Biochemist: The target is a lipocalin/cytosolic fatty-acid binding domain-containing protein from Silvanigrellaceae, and the binder is a 67-residue minibinder built from helices. Here are the two sequences.

Target: MIKYLKFTLYPFITCFSPIIHSQEAVANDLIASEFKFDITRYLGTWHEQARLETTFQKNCDSSRAHYSLNNDGSIKVLNTCNRLDGSSNDIIGRAKIDSKDPSGRNLIVSFNFITDIINFFRGVNYSIYYIDKYYKYAIVGTPQKDMLWILTREKMIQSETLEKLINSAKDFGFDTSKIIYDKR

Starting binder: GITKLDVLDTLEEFLKRKGQDPEELDRQFDELREKARRGMSDMYLAMVVQGFVPESEREEFLKELLS

Computed backbone of the complex, before any changes:
């Protein structure tokens, strides 16, 4: 779990709200000042360790994502699904950082097939809820929290590390009761 | 504009014409439509379409969606 300190509000809310906000804001400011998200360090290969169950991914046994730069400065998204029977398929998309978000962690991802025809993929649909300072572990999902991916640089990680990442996803508001683990 | 429900309705009809089991599709798509009414992300819908429609059929599906 990342080093955020959380304080609950006590019964005299008007007196304590600025203090609680001020103390949590100071902690958030220190983390923001010591760590600045850099999308170029996010590029490369990520292995999916876990995801939320969805109707469309029931046939995918293991997954990985690869992010690279296109010539126009957008991000190429290559998602690979592998199955235990040895079959695989790729999905290619395009991402850009939401220009209205100073954190750089909110992306607008589109897939060539969908974005050419359907106009509702214009808003943020991929948020990086957590990324460690060495860009080894990421918790990503949708703003609606109906999709979640636990991503790591290493394909093999300790079960304790994965448990901590899933618990962090729960703290971000994801319903982790429907977690599906990547198969080897 | 085209709504998420419009996309799901078109997709179910497309799959039935392609010979998929209408009873299984009805169950799956009732659940998907319920989720869309409660709140479905754009990404979730995109992945549903890409999961059900193989690459070779996507142009045909899009033509039906836009008709």
């Amino acid at each position: 779990m990342i080093k955020y300190l959380k304080f609950t509000l006590y019964p005299f809310i008007t007196c304590f709200s600025p203090i609680i906000h001020s103390q949590e804001a100071v902690a958030n400011d220190l983390i923001a000042s010591e760590f600045k998200f850099d999308i170029t360090r996010y590029l490369g290969t990520w292995h999916e360790q876990a995801r939320l169950e969805t109707t469309f991914q029931k046939n995918c046994d293991s997954s990985r994502a690869h992010y690279s730069l296109n010539n126009d400065g957008s991000i190429k998204v290559l998602n690979t699904c592998n199955r235990l029977d040895g079959s695989s398929n790729d999905i290619i998309g395009r991402a850009k950082i939401d220009s209205k978000d100073p954190s750089g962690r909110n992306l607008i991802v589109s897939f060539n097939f969908i974005t050419d025809i359907i106009n509702f993929f214009r808003g943020v649909n991929y948020s990086i809820y957590y990324i460690d300072k060495y860009y080894k572990y990421a918790i990503v999902g949708t703003p609606q929290k109906d999709m979640l991916w636990i991503l790591t640089r290493e394909k093999m990680i300790q079960s304790e590390t994965l448990e901590k990442l899933i618990n962090s996803a729960k703290d971000f508001g994801f319903d982790t009761s429907k977690i599906i683990y990547d198969k080897r | 504009g085209i709504t998420k429900l419009d996309v799901l309705d078109t997709l179910e009809e497309f799959l039935k014409r392609k010979g998929q089991d209408p009873e299984e599709l009805d169950r799956q798509f009732d659940e998907l439509r319920e989720k869309a009414r409660r709140g479905m992300s754009d990404m979730y819908l995109a992945m549903v379409v890409q999961g059900f429609v193989p690459e070779s059929e996507r142009e045909e599906f899009l033509k039906e969606l836009l008709s």

What does the site look like?

Structural biologist: It is a patch of loops and strand residues on the target. One loop region, from Phe111 to Phe121, is rich in phenylalanine and isoleucine but also carries Asp116. A second holds Thr54, Thr55 and Phe56, and a third runs from Thr142 to Met147 and includes Asp146. In the starting binder, Lys35 forms a salt bridge with Asp146, and Ser41 hydrogen-bonds to the same residue. Met43, Tyr44, Met47, Val48 and Val49 line helix 3 against the greasy surface, while Arg58, Leu62 and Leu66 on helix 4 reach Phe113 and Ile117. The poses and the rankings are both computer predictions, with no laboratory evidence behind them.

Biochemist: Then each candidate is made from the template, the running best, and replaces it only if it is predicted to be better. Give me a call on glutamine 50 to threonine with leucine 66 to methionine: keep, cut, or indifferent? Gln50, on helix 3, only grazes the target's Ile91, Phe111 and Ile114; Leu66, on helix 4, packs against Ile117.

Structural biologist: Indifferent; predicted binding is flat, and the template stays. Thr50 still grazes Ile91 and Ile114, and Met66 makes only light contact with Ile117. Neither old side chain holds much of the target, which may be why little changes.

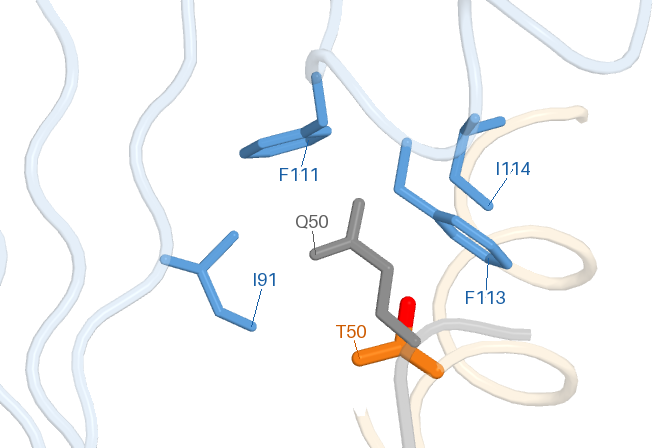
Close-up of glutamine 50 to threonine, with the old side chain gray, the new one orange, and the target's Ile91, Phe111, Phe113 and Ile114 blue. In every panel, a dashed line is a polar contact in that particular model; a bond that most other predictions lack is treated as absent in the text.

Biochemist: Next, glutamine 28 to histidine with arginine 58 to phenylalanine. Gln28 has no lasting contact with the target, and Arg58 lies against Phe113. Is this a weaker or stronger partner?

Structural biologist: Apparently neither; the two are predicted to rank about level, so the template is unchanged. His28 still touches nothing steadily. Phe58 keeps Phe113 and adds Ile114, but the binder's Leu62 lets go of Phe113. That exchange of one greasy contact for another may explain the tie.

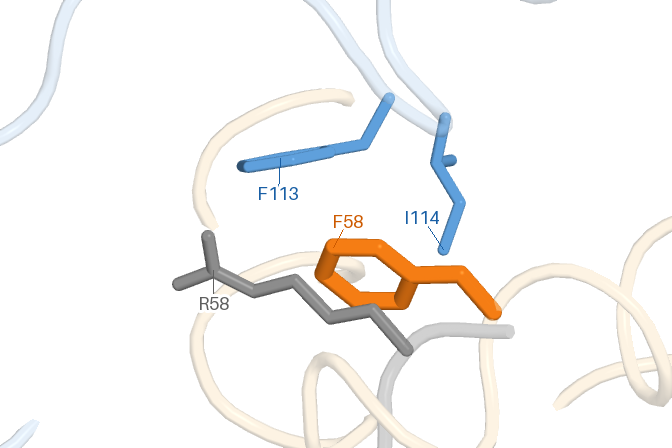
Close-up of arginine 58 to phenylalanine, with the target's Phe113 and Ile114.

Biochemist: Two more on helix 3: methionine 47 to phenylalanine and glycine 51 to isoleucine. Met47 packs on the target's Met147, and Gly51 just brushes Phe56. Does the pair reduce the binder's affinity?

Structural biologist: No, predicted affinity increases, and both changes enter the template. Phe47 now reaches Phe56, Phe111, Met147 and Trp149, and Ile51 packs on Phe56. Leu45 also picks up Phe121. More hydrophobic surface against a greasy, aromatic patch is the likely reason, though the two changes can't be credited separately.

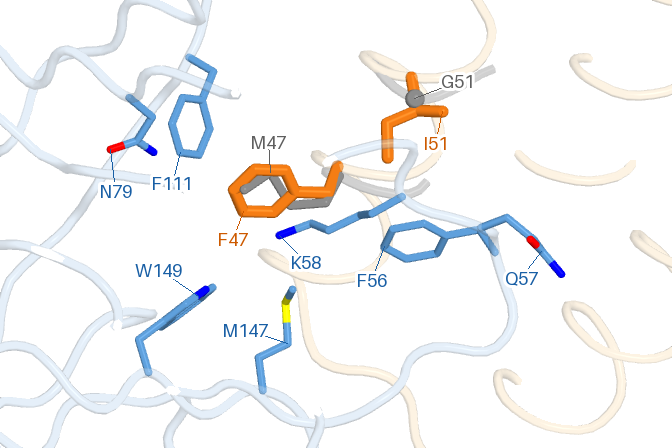
Close-up of methionine 47 to phenylalanine and glycine 51 to isoleucine, with the target's Phe56, Gln57, Lys58, Asn79, Phe111, Met147 and Trp149.

Biochemist: Now serine 41 to aspartate with arginine 58 to lysine. Ser41, in the loop before helix 3, packs on Thr142 and Gln144 and hydrogen-bonds to Asp146 through both its backbone and its side chain. Arg58 packs on Phe113. If we introduce both, should we expect improvement?

Structural biologist: No, expect a steep decline. The model finds no placement it trusts, so there are no new contacts to read. One inference is that a larger, negatively charged side chain is unwelcome beside Asp146, but lysine 58 came along too, so the blame stays shared. The template is unchanged.

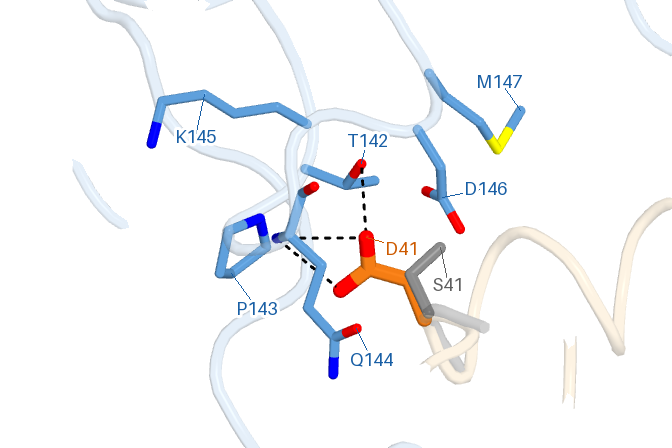
Close-up of serine 41 to aspartate, with the target's Thr142, Pro143, Gln144, Lys145, Asp146 and Met147.

Biochemist: Tyrosine 44 to isoleucine, on its own. Tyr44 is on helix 3, packed among Thr54, Phe56, Asp146 and Met147, and its side chain hydrogen-bonds to Thr55, both backbone and side chain. Frankly, is this bad news for binding?

Structural biologist: Yes, predicted binding suffers badly, and the template keeps its tyrosine. No reliable pose emerges for the isoleucine version. Isoleucine has neither the ring nor the hydroxyl, so it can't replace those hydrogen bonds; that is the probable cause.

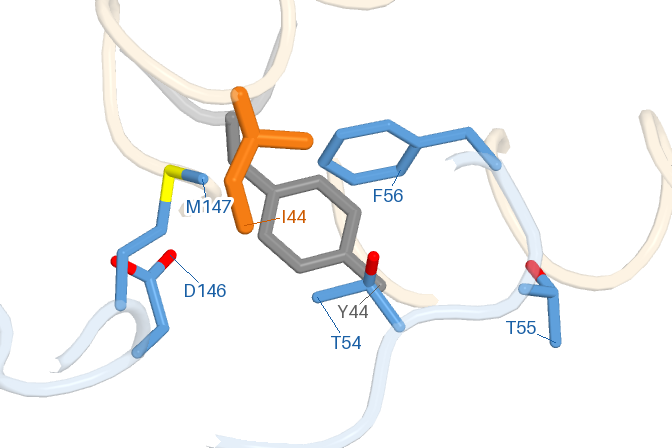
Close-up of tyrosine 44 to isoleucine, with the target's Thr54, Thr55, Phe56, Asp146 and Met147.

Biochemist: Over to helix 2, with leucine 32 to threonine. Leu32 makes only glancing contact with the target's Thr55. Keep, cut, or indifferent?

Structural biologist: Keep; predicted binding improves, and Thr32 joins the template. It hydrogen-bonds to Thr55, a polar match that leucine can't offer. Contacts also shift on helix 3: Ala46 gains Phe121, Val49 gains Phe113 and Phe52 gains Phe56, while Leu45 loses Phe121 and Phe47 loses Phe56.

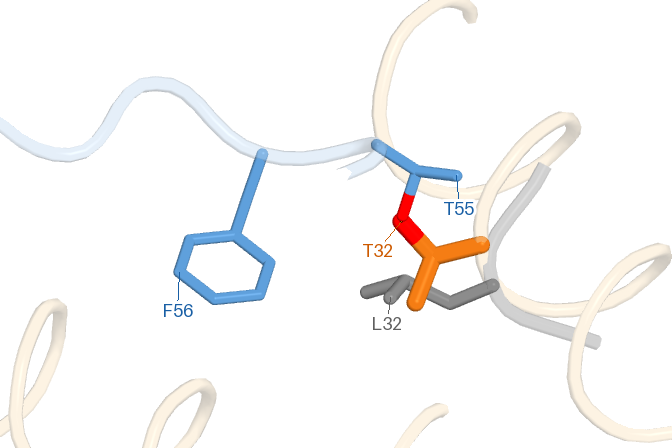
Close-up of leucine 32 to threonine, with the target's Thr55 and Phe56.

Biochemist: Valine 48 to isoleucine together with isoleucine 51 to valine, then. Both old residues pack on the target's Phe56. Weaker or stronger partner?

Structural biologist: Neither, by the prediction; the candidate ranks about even and the template stands. Ile48 still packs on Phe56, while Val51 lies against the target's Lys58 instead. The pair trades similar greasy side chains, so a small net effect is plausible.

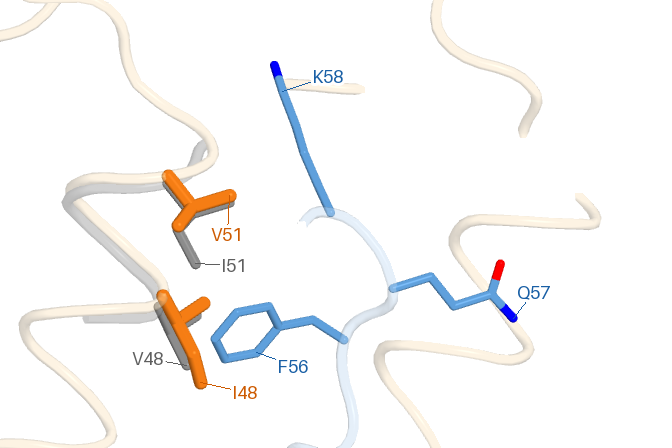
Close-up of valine 48 to isoleucine and isoleucine 51 to valine, with the target's Phe56, Gln57 and Lys58.

Biochemist: Back to the loop, with serine 41 to histidine alone. The serine still has its contacts with Thr142 and Gln144 and its hydrogen bonds to Asp146. Does histidine reduce affinity?

Structural biologist: Yes, predicted affinity drops sharply, so the serine stays in the template. Again the model can't place the binder with confidence. Histidine doesn't share aspartate's negative charge, but both are bulkier than serine, so lack of room is the inference that fits both candidates.

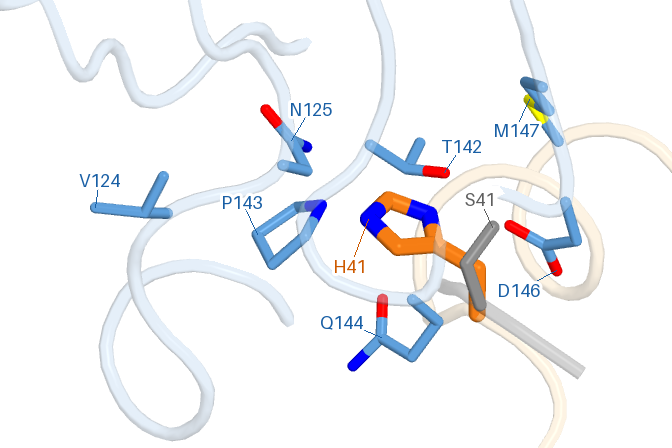
Close-up of serine 41 to histidine, with the target's Val124, Asn125, Thr142, Pro143, Gln144, Asp146 and Met147.

Biochemist: Three changes at once: phenylalanine 29 to leucine on helix 2, plus leucine 62 to lysine and leucine 66 to glutamate on helix 4. In the current template, none of the three old residues holds the target steadily. Should we expect improvement?

Structural biologist: Yes, improvement is predicted, and all three enter the template. Leu29 still has no steady contact. Lys62 packs on Phe113, hydrogen-bonds through its side chain to the backbone of Asn112 and forms a salt bridge with Asp116. Glu66, by contrast, sits near Asp116 with the same charge. Elsewhere, Asp42 gains a side-chain hydrogen bond to the backbone of Phe121, Met43 gains Tyr126 and Ala46 gains Phe113, while Arg58 loses Phe113. Lysine's opposite charge to Asp116 is the likeliest help, but no candidate tests it alone.

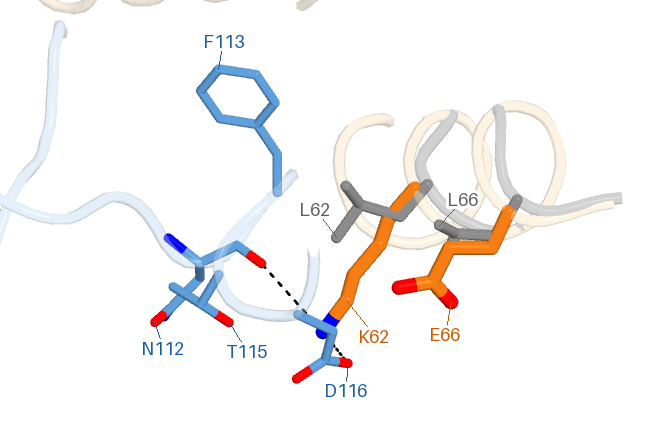
Close-up of leucine 62 to lysine and leucine 66 to glutamate, the old binder laid onto the new pose, with the target's Asn112, Phe113, Thr115 and Asp116.

Biochemist: Tyrosine 44 to phenylalanine keeps the ring and removes only the hydroxyl. The tyrosine still packs on Thr54, Phe56, Asp146 and Met147 and hydrogen-bonds to Thr55. Is this bad news?

Structural biologist: Yes, predicted binding falls a long way, and the template is unchanged. Phe44 packs on the same four residues, but both hydrogen bonds to Thr55 are gone. Their loss is the natural suspect, and it fits the isoleucine result too. Other contacts slip as well: Phe47 leaves Ile91, Ile51 leaves Cys81, and Gln50 loses a hydrogen bond to the backbone of Ile92. Met43 gains Trp149.

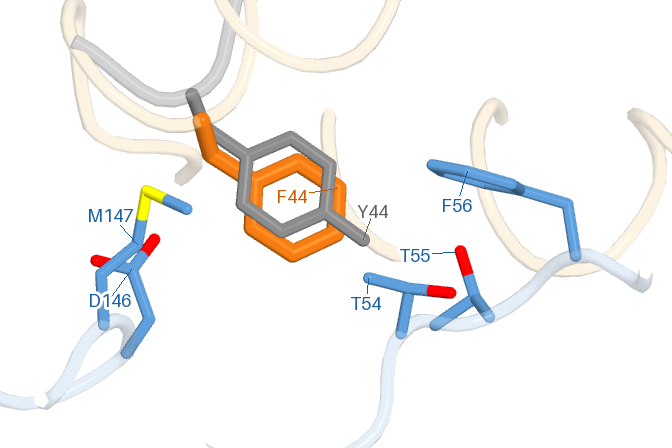
Close-up of tyrosine 44 to phenylalanine, with the target's Thr54, Thr55, Phe56, Asp146 and Met147.

Biochemist: Isoleucine 2 to leucine with glutamine 50 to leucine. Ile2, near the start of the chain, packs on Ile117. Gln50 is more engaged than it was at the outset: it packs on Ile91 and Phe113, its backbone hydrogen-bonds to Asn89, and its side chain does so to the backbone of Ile92. Keep, cut, or indifferent?

Structural biologist: Cut; predicted binding is far worse, and the template holds. The binder settles in a different pose. Leu50 packs on Phe113 and Ile114, without the hydrogen bonds, and Leu2 only skims Phe120 and Phe121. Leucine's side chain can't hydrogen-bond, which may matter here, but the paired change and the shifted pose keep that uncertain.

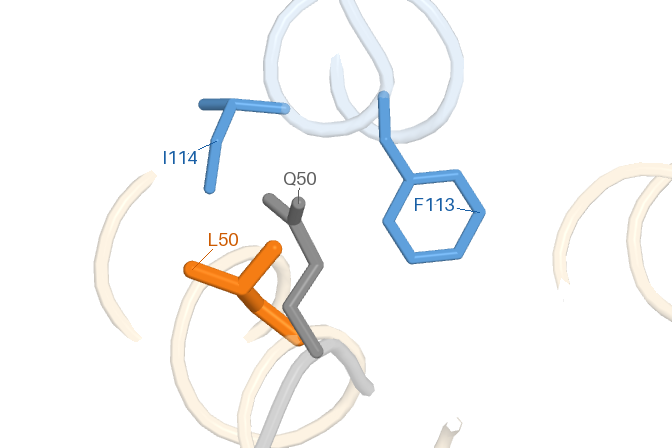
Close-up of glutamine 50 to leucine, the old binder laid onto the new pose, with the target's Phe113 and Ile114.

Biochemist: Proline 54 to valine, in the loop between helices 3 and 4. Pro54 barely meets the target's Asn89. Weaker or stronger?

Structural biologist: Weaker, according to the prediction, so proline stays in the template. Val54 has no steady contact. Further off, Phe47 gives up Ile91 and Trp149 for the target's Arg51 and Thr54, Met43 loses Tyr126, and Lys35 gains Thr55. Proline is the more rigid residue, so the loop may matter more than the contact, but the contacts don't settle it.

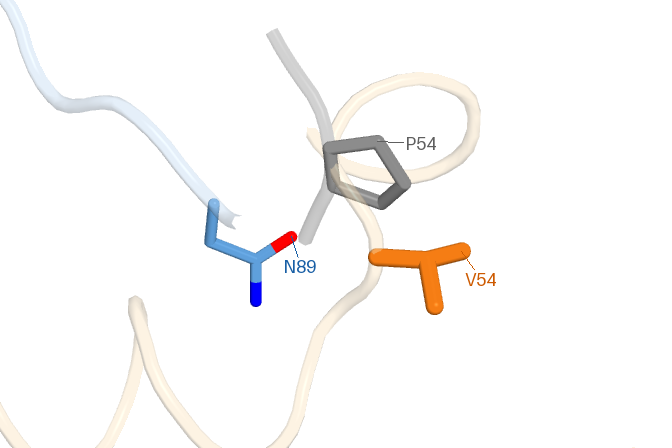
Close-up of proline 54 to valine, with the target's Asn89.

Biochemist: Threonine 32 to isoleucine, with Thr32 now hydrogen-bonded to the target's Thr55. Does that reduce affinity?

Structural biologist: Yes, affinity is predicted to decrease, and threonine is retained. Ile32 lightly touches Thr55 and Phe56 but can't make the hydrogen bond. That agrees with the earlier exchange of leucine for threonine: here a polar side chain seems worth more than a greasy one.

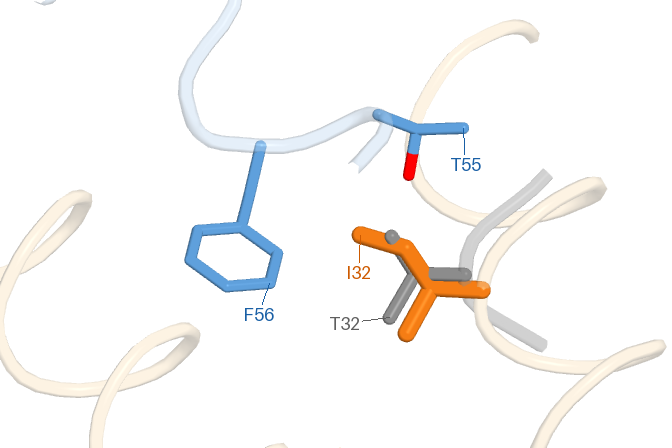
Close-up of threonine 32 to isoleucine, with the target's Thr55 and Phe56.

Biochemist: Another trio: glutamine 20 to arginine, phenylalanine 47 to glutamine and leucine 65 to valine. Gln20 has no steady contact. Phe47 packs on Phe56, Asn79, Ile91, Met147 and Trp149, and Leu65 on Ile114 and Ile117. Do we expect a better binder?

Structural biologist: No, a large decline is predicted, and the template remains as it is. Gln47 keeps only Met147, Val65 keeps only Ile117, and Arg20 still touches nothing steadily. Met43 loses Tyr126, Ile51 loses Cys81, and Gln50 loses its hydrogen bond to Ile92. Putting a polar side chain where an aromatic one met a greasy surface is the likely main fault, though the trio isn't separated.

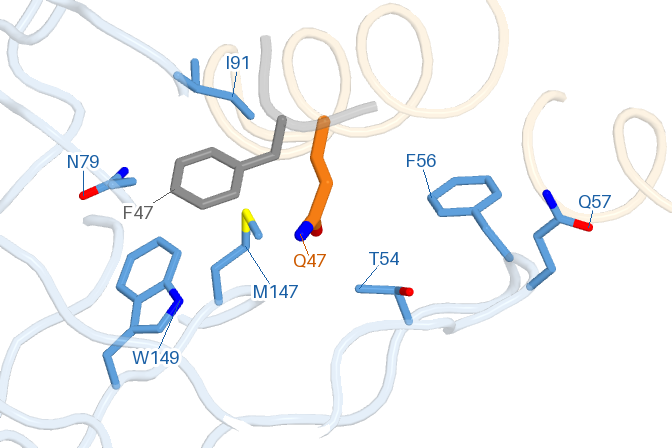
Close-up of phenylalanine 47 to glutamine, with the target's Thr54, Phe56, Gln57, Asn79, Ile91, Met147 and Trp149.

Biochemist: Phenylalanine 61 to leucine, on helix 4, where Phe61 packs on the target's Phe113. Bad news for binding?

Structural biologist: No, it's neutral news: the prediction puts it about level, and the template is kept. Leu61 has no steady contact, while Val7 on helix 1 gains Ile114. That gain may offset the loss.

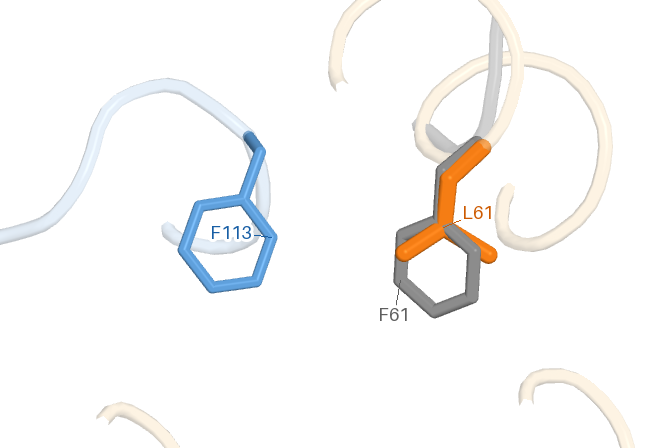
Close-up of phenylalanine 61 to leucine, with the target's Phe113.

Biochemist: And glutamate 31 to tyrosine, on helix 2, where Glu31 packs on Thr55. What's the call?

Structural biologist: Cut; predicted binding is far worse, and glutamate stays. The model gives no dependable pose, so the contacts can't say why. Tyrosine is bulkier and lacks glutamate's charge, but neither difference can be singled out.

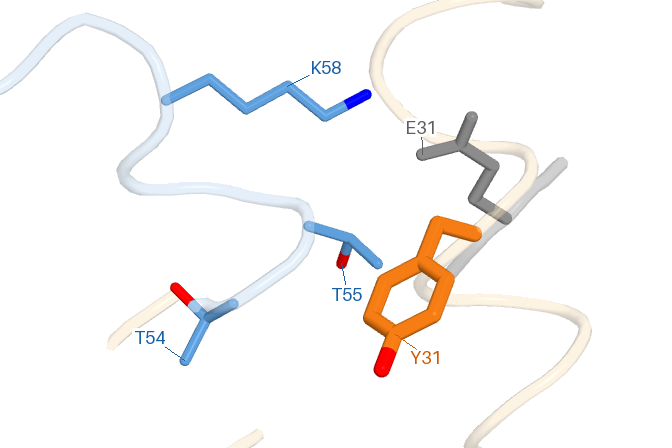
Close-up of glutamate 31 to tyrosine, the variant laid onto the earlier design's pose, with the target's Thr54, Thr55 and Lys58.

Biochemist: So which design is the overall best?

Structural biologist: The template as it stood after the phenylalanine 29, leucine 62 and leucine 66 changes. It also carries Thr32, Phe47 and Ile51, and it is predicted to be far better than the start.

Final binder: GITKLDVLDTLEEFLKRKGQDPEELDRQLDETREKARRGMSDMYLAFVVQIFVPESEREEFKKELES

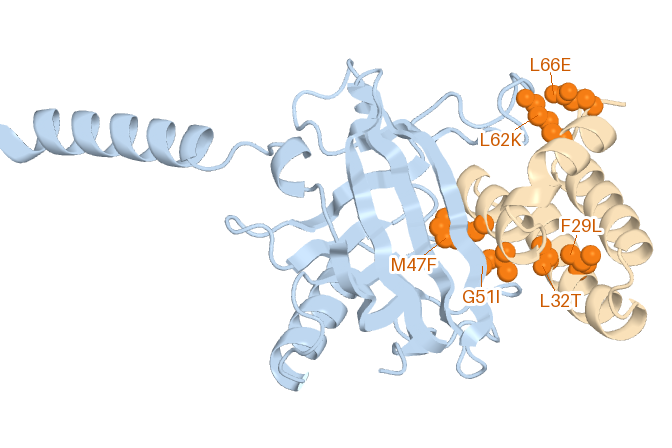
The whole final complex, with the target pale blue, the binder pale orange, and the side chains that differ from the start shown as orange spheres.

Biochemist: What does this target want from a binder?

Structural biologist: The predictions favor a helix 3 that is mostly greasy, with polar groups at a few exact points. Position 44 wants tyrosine, ring and hydroxyl together, since both phenylalanine and isoleucine fail badly in the model. Position 41 wants a small serine near Asp146; aspartate and histidine both score far worse, though aspartate had company. Position 47 seems to want an aromatic side chain among Phe56, Met147 and Trp149, and glutamine looks poor there, but neither result is isolated. Position 50 probably does best with glutamine once it is engaged with Ile92.

On helix 2, position 32 favors threonine over leucine or isoleucine, because it can hydrogen-bond to Thr55, and glutamate 31 is better left alone. Lys35, never varied, pairs its charge with Asp146. On helix 4, a lysine at 62 suits Asp116, with its credit still shared.

Biochemist: And what should we avoid?

Structural biologist: Bulk at position 41, loss of the Tyr44 hydroxyl, greasy replacements at 32, and valine for proline 54. Be wary of more negative charge near Asp116 or Asp90: Glu66 and Glu55 already sit close to those, and their own effects are untested. Position 61 looks more forgiving, as does swapping valine and isoleucine between 48 and 51.